Substitutions in a nanobody against a Shimia DUF6455 family protein

The target is a DUF6455 family protein from Shimia.

Target sequence: MKFFKKIDAHGDLVEQMSDKVGVKWRKLLSDRPELAGKYRGAVMTCTHCRSVKDCKGWLAEHESAAEAPDYCLNRALLGKLAEC

Starting nanobody, numbered sequentially: QVQLQESGGGLVQAGGSLRLSCAASGNDDGSNTVGWYRQAPGKEREFVASIFGKIILEYADSVKGRFTISRDNAKNTVYLQMNSLKPEDTAVYYCAVTRPPPVDPGEPRTYWGQGTQVTVSS

Predicted complex (target, then binder):
Amino acid sequence: MKFFKKIDAHGDLVEQMSDKVGVKWRKLLSDRPELAGKYRGAVMTCTHCRSVKDCKGWLAEHESAAEAPDYCLNRALLGKLAEC
Amino acid sequence: QVQLQESGGGLVQAGGSLRLSCAASGNDDGSNTVGWYRQAPGKEREFVASIFGKIILEYADSVKGRFTISRDNAKNTVYLQMNSLKPEDTAVYYCAVTRPPPVDPGEPRTYWGQGTQVTVSS
């Protein structure tokens, strides 16, 4: 069971955080399939995060935001993608 | 270490279907891409399909529309559903887990299963 659990959990967090800041991965990848590597990178980066509890709390408290919280290791990437 | 066990290969008539299974086990941080590759006699191993997470699915052009990669989280298993099989699909099929760079010194970038033979007769 644990082989896919971590990637799925962090993939979900990446997609949720991205949605809050206006980055829609499923649409983005449909339009620009070459960004698949950035999605993989974002998920891998998220697996190293030590602030998952804070992240989940933040996601529950925000419907949208201008930027990801300071502790999000993907903050810079999401900021760049949101400008597109 | 990751261990991979393929199954589901066999002999099938052209136009038929097979489903290959790749059971994965071992210590993995879950950041890897799981894929299928194949090698026909006298040819180099070639990419068939891969899956990363829930949303990144990739296929070789030669199998698009005929093959589907999927996974069962409860069983730690990746599947390759192969429909409309052709004699040119005959090969040993390998499951693989590919680690993204950087890879620790001495660690392989890709872990391979032992392979399962698929033979498509005309």
């Amino acid at each position: 069971m644990k082989f896919f659990k971590k990637i799925d959990a962090h993939g979900d967090l990446v997609e949720q955080m991205s949605d809050k800041v206006g980055v829609k991965w499923r649409k983005l990848l449909s339009d620009r399939p070459e960004l698949a590597g950035k999605y993989r990178g974002a998920v891998m980066t998220c697996t190293h995060c030590r602030s998952v509890k804070d992240c989940k709390g933040w996601l529950a408290e925000h419907e949208s935001a201008a930027e990801a919280p300071d502790y999000c290791l993907n903050r810079a990437l999401l900021g760049k993608l949101a400008e597109c | 270490q990751v261990q991979l066990q393929e199954s589901g290969g066999g002999l099938v008539q052209a136009g038929g279907s097979l489903r290959l299974s790749c059971a994965a086990s071992g210590n993995d941080d879950g950041s890897n891409t799981v894929g299928w590759y194949r090698q026909a006699p006298g040819k180099e191993r070639e990419f068939v399909a891969s899956i990363f997470g829930k949303i990144i699915l990739e296929y070789a052009d030669s199998v698009k529309g005929r093959f589907t990669i999927s996974r069962d989280n409860a069983k730690n298993t990746v599947y390759l559903q192969m429909n409309s099989l052709k004699p040119e699909d005959t090969a040993v099929y390998y499951c693989a887990v590919t680690r993204p760079p950087p890879v620790d010194p001495g660690e392989p970038r890709t872990y391979w299963g032992q392979g399962t033979q698929v033979t498509v007769s005309s």

All structures and effects here are computed from models of the interface rather than measured.

The first mutant combines T33→S in CDR1 with P102→D in CDR3 and is expected to enhance affinity. The proline has no steady partner, whereas aspartate forms a salt bridge with target R40, and binder V103 gains contact with target M44. Position 33 only grazes target R40 either way, so the new charge is the likelier contributor. This becomes the working design.

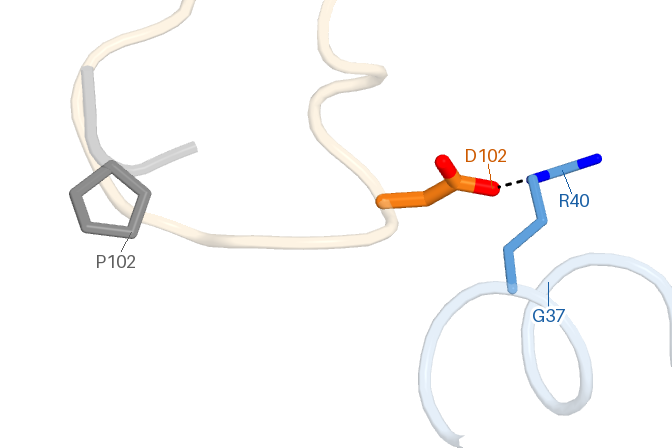
P102→D near target G37 and R40, with the old side chain gray, the new one orange and target residues blue. Dashes in these pictures mark polar contacts in a single prediction; the text goes by what most predictions agree on, which may be fewer bonds.

G26→L, E58→D and D102→I together are predicted to weaken binding sharply, leaving no reliable pose. Binder G26 has no steady contact, but E58 and D102 both pair with target R40. Shortening one acid and removing the other plausibly undoes that pairing.

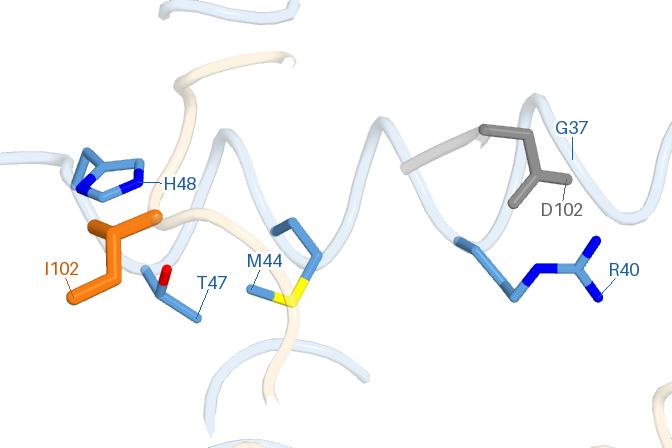
D102→I, overlaid on the earlier pose, beside target R40, M44, T47 and H48.

With D29→E, F52→D and I55→L, expected affinity falls steeply. In the working design, D29 touches target K6, I55 meets target L29 and Y39, and F52 in CDR2 sits among target I7, Y39, R40, V43 and M44. The mutant cannot be placed confidently, but a charge in that largely hydrophobic pocket is the main suspect.

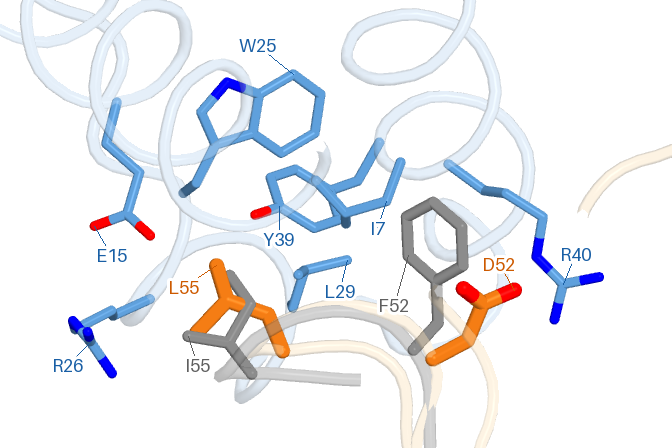
I55→L and F52→D among target I7, L29, Y39 and R40.

Pairing I55→E with V97→I is expected to reduce affinity greatly. The glutamate gains a salt bridge to target R26, but loses target L29 and approaches the like charge of target E15. Position 97 touches target F3 either way, so lost packing and repulsion at 55 probably dominate.

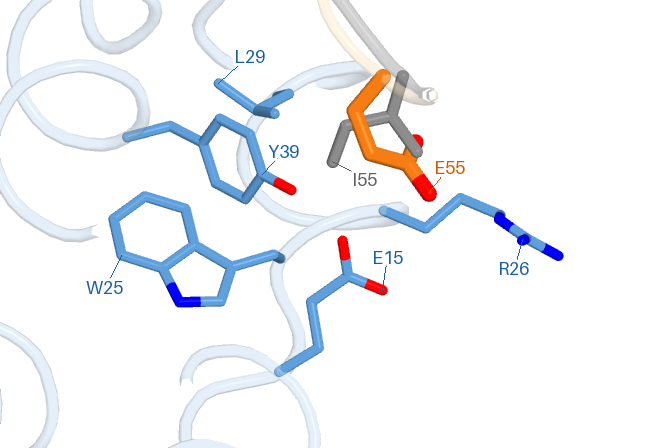
I55→E beside target E15, R26, L29 and Y39.

N32→K, I56→L and P108→G are predicted to strengthen binding, and all three are kept. Leucine in CDR2 retains target L29, A36 and Y39 and adds R40, while neighbouring binder I55 now reaches target E15 and W25. Positions 32 and 108 gain no contacts. Better CDR2 packing may outweigh the loss of the first mutant's gains, from binder D102 to target R40 and from binder V103 to target M44.

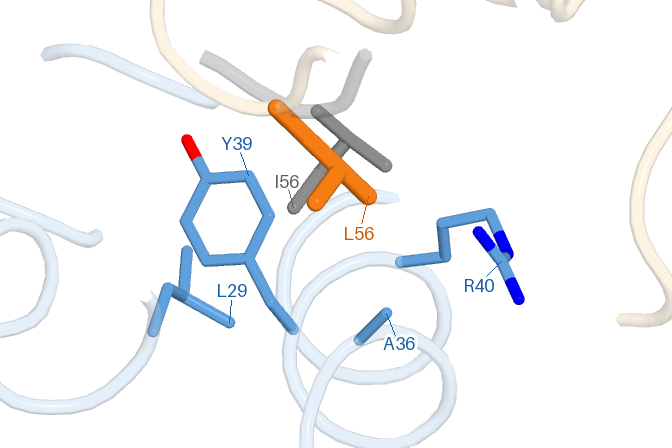
I56→L against target L29, A36, Y39 and R40.

In CDR3, D102→W plus D104→H is expected to reduce affinity. In the working design, D102 now lies against target M44 and hydrogen bonds to target H48, which binder D104 also touches. Tryptophan keeps only M44 and histidine finds no steady partner, suggesting that small acids suit the area around H48 better.

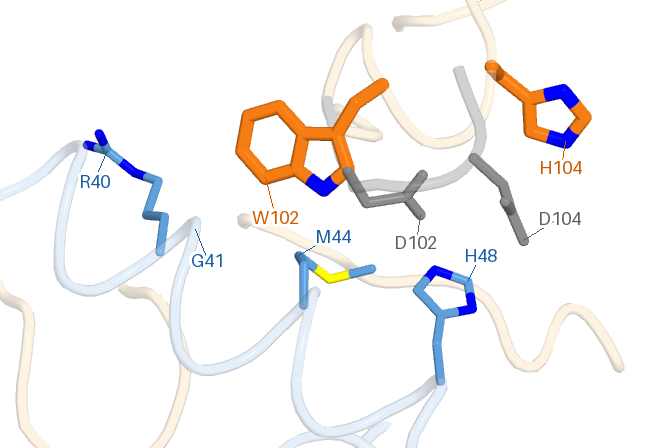
D102→W and D104→H near target M44 and H48.

A mutant carrying S31→A and F52→A has much weaker predicted binding and no dependable pose. The serine only brushes the target, so the likely cause is removal of the aromatic ring that fills the pocket between target I7, Y39 and V43.

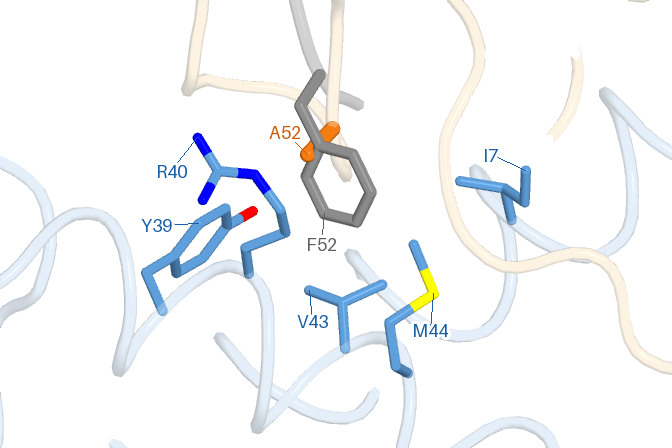
F52→A amid target I7, Y39, R40, V43 and M44.

S31→L, P100→S and T110→S leave predicted affinity about the same and are not kept. Leucine in CDR1 nestles against target K6, I7, M44 and T47. However, position 100 trades packing against target R40 and M44 for a hydrogen bond to R40, and binder D102 and D104 lose contacts. Position 110 stays out of contact. Gains in CDR1 may cancel losses in CDR3.

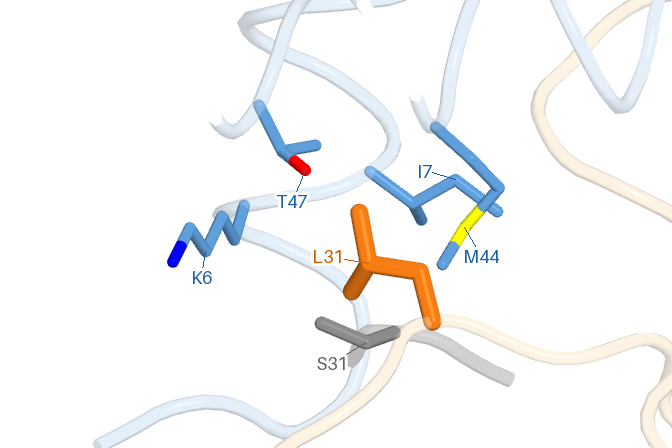
S31→L beside target K6, I7, M44 and T47.

Combining I55→V, E58→F and V103→T is predicted to weaken binding severely. The shorter valine keeps target Y39 but gives up E15, W25, R26 and L29. Phenylalanine touches target A36 at the cost of the R40 salt bridge, and CDR3 loses packing on target M44 and H48. Any of these losses could contribute.

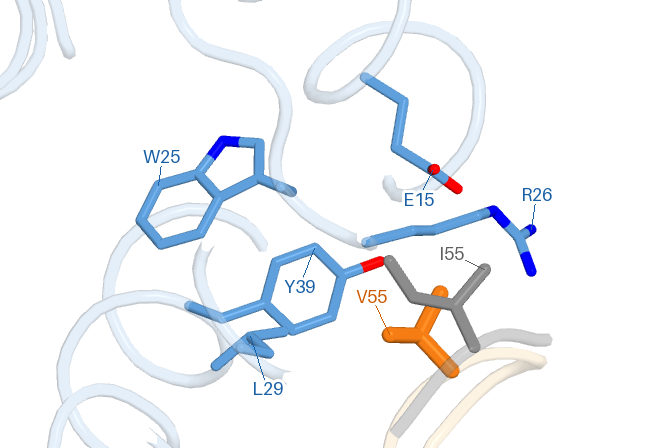
I55→V with target E15, W25, R26, L29 and Y39.

S31→L, this time with G53→A and L57→R, is expected to enhance affinity, and the trio joins the working design. Leucine again covers target K6, I7, M44 and T47, now without the CDR3 losses. Binder A53 only skims the target and R57 has no steady partner, though K54 adds packing against target D12. The larger hydrophobic side chain at 31 is the simplest explanation, but it is never tested alone.

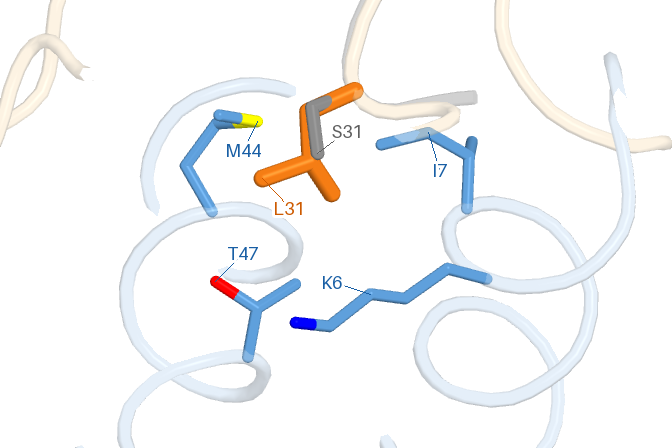
S31→L and the surrounding target K6, I7, M44 and T47.

Predicted binding weakens with K32→L, I55→V and D102→K. Leucine picks up target M44, but valine loses target W25 and L29, binder L56 also slips off L29, and lysine makes none of the aspartate's contacts with target M44 and H48. Valine again looks too small for position 55.

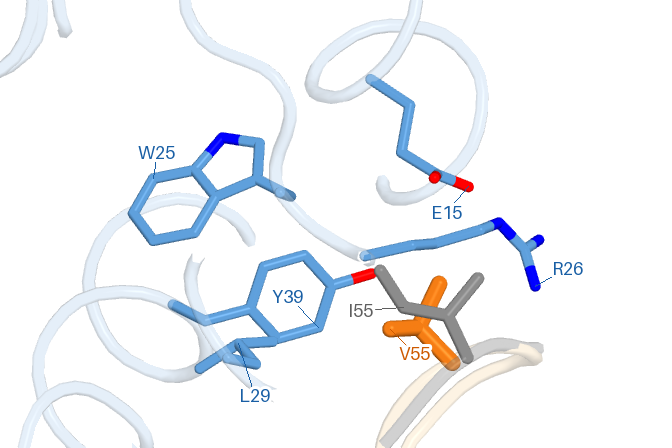
I55→V facing target E15, W25, R26, L29 and Y39.

L31→I with E58→S is expected to reduce affinity. Isoleucine, branched closer to the backbone, no longer reaches target T47, and serine cannot form the salt bridge with target R40. Either loss could be responsible.

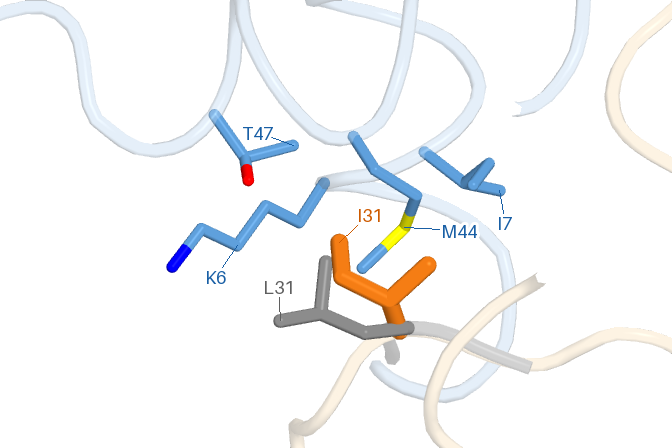
L31→I near target K6, I7, M44 and T47.

G30→M, F52→D and P101→V bring a large drop in expected affinity, with no trustworthy pose. Binder G30 and P101 make only glancing contacts, so suspicion again falls on replacing the pocket-filling phenylalanine with an acid.

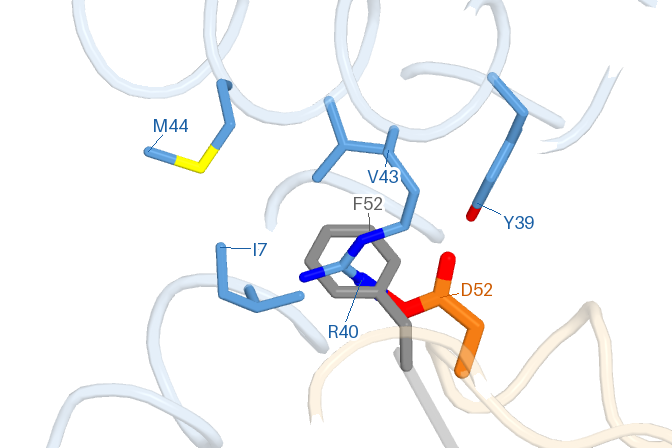
F52→D among target I7, Y39, R40, V43 and M44.

Two CDR1 substitutions, D29→W and L31→D, are predicted to weaken binding greatly. Tryptophan finds target F3, but binder D28 loses it. Aspartate at 31 keeps target M44 while letting go of K6, I7 and T47, which suggests that this spot prefers a larger nonpolar side chain.

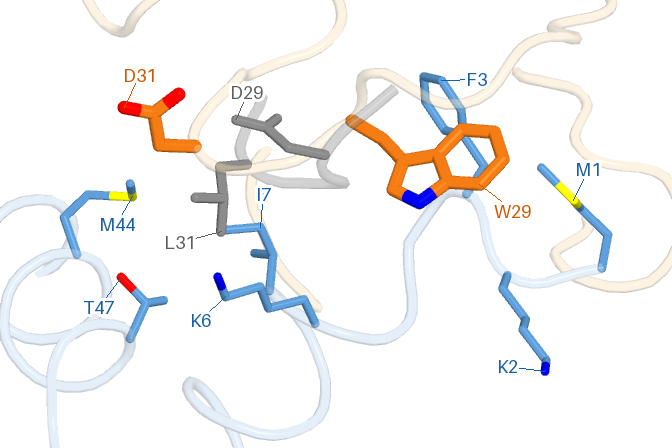
L31→D and D29→W near target F3, K6, I7, M44 and T47.

V34→A together with V103→I is predicted to strengthen binding, and both are carried forward. Alanine rests against target F4, which valine only grazed, and isoleucine in CDR3 firms up the contact with target H48. New backbone hydrogen bonds join binder G30 to target K6 and binder K32 to target F3. The smaller residue at 34 may let CDR1 settle closer to the target's N-terminal segment.

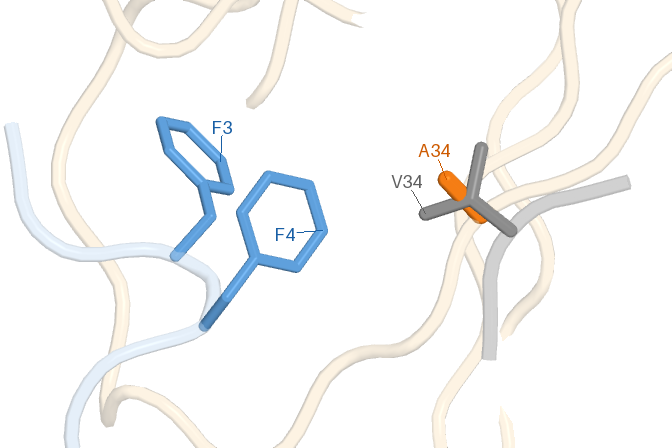
V34→A beside target F3 and F4.

The mutant with D28→S, F52→M and I103→V is expected to reduce affinity. Methionine keeps most of the pocket contacts but misses target Y39, valine loses target H48, and binder G30 gives up its backbone bonds to target K6 and I7. Position 28 still touches target F3. The decline is milder than in mutants with alanine or aspartate at 52, consistent with methionine partly replacing the ring.

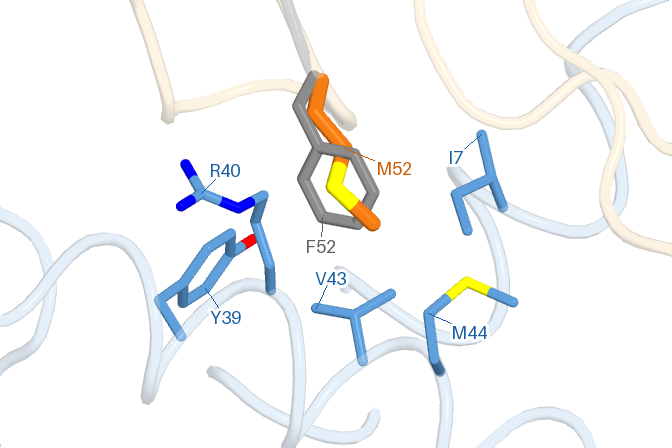
F52→M within target I7, Y39, R40, V43 and M44.

The best design overall carries S31→L, N32→K, T33→S, V34→A, G53→A, I56→L, L57→R, P102→D, V103→I and P108→G. Its interface is modelled confidently, and it is predicted to bind far more strongly than the starting nanobody.

Final sequence: QVQLQESGGGLVQAGGSLRLSCAASGNDDGLKSAGWYRQAPGKEREFVASIFAKILREYADSVKGRFTISRDNAKNTVYLQMNSLKPEDTAVYYCAVTRPPDIDPGEGRTYWGQGTQVTVSS

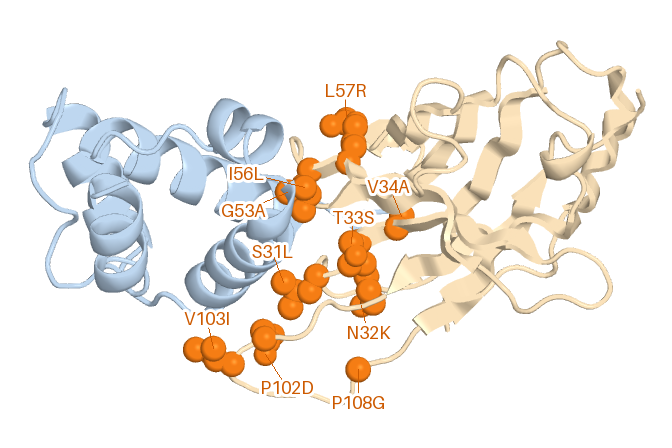
The whole final complex, with the target pale blue, the binder pale orange and side chains that differ from the start as orange spheres.

Against this target, the predictions favor a hydrophobic core in CDR2: aromatic F52 in the pocket formed by target I7, Y39, R40, V43 and M44, with I55 and L56 over target L29 and Y39. Around it, they favor salt bridges from binder E58, K54 and R71 to target R40, D12 and D8, respectively. In CDR1, leucine suits position 31, and a small residue at 34 goes with backbone bonding to the target's N-terminal segment, whose F3 and F4 rest on binder framework residues including V2, A24 and V78. In CDR3, P100, D102 and I103 cover target M44 and H48.

The predictions disfavor acids at binder positions 31, 52 and 55, smaller side chains at 52 and 55, and replacement of E58 or D102. Since every mutant combines substitutions, these preferences for individual positions remain inferences.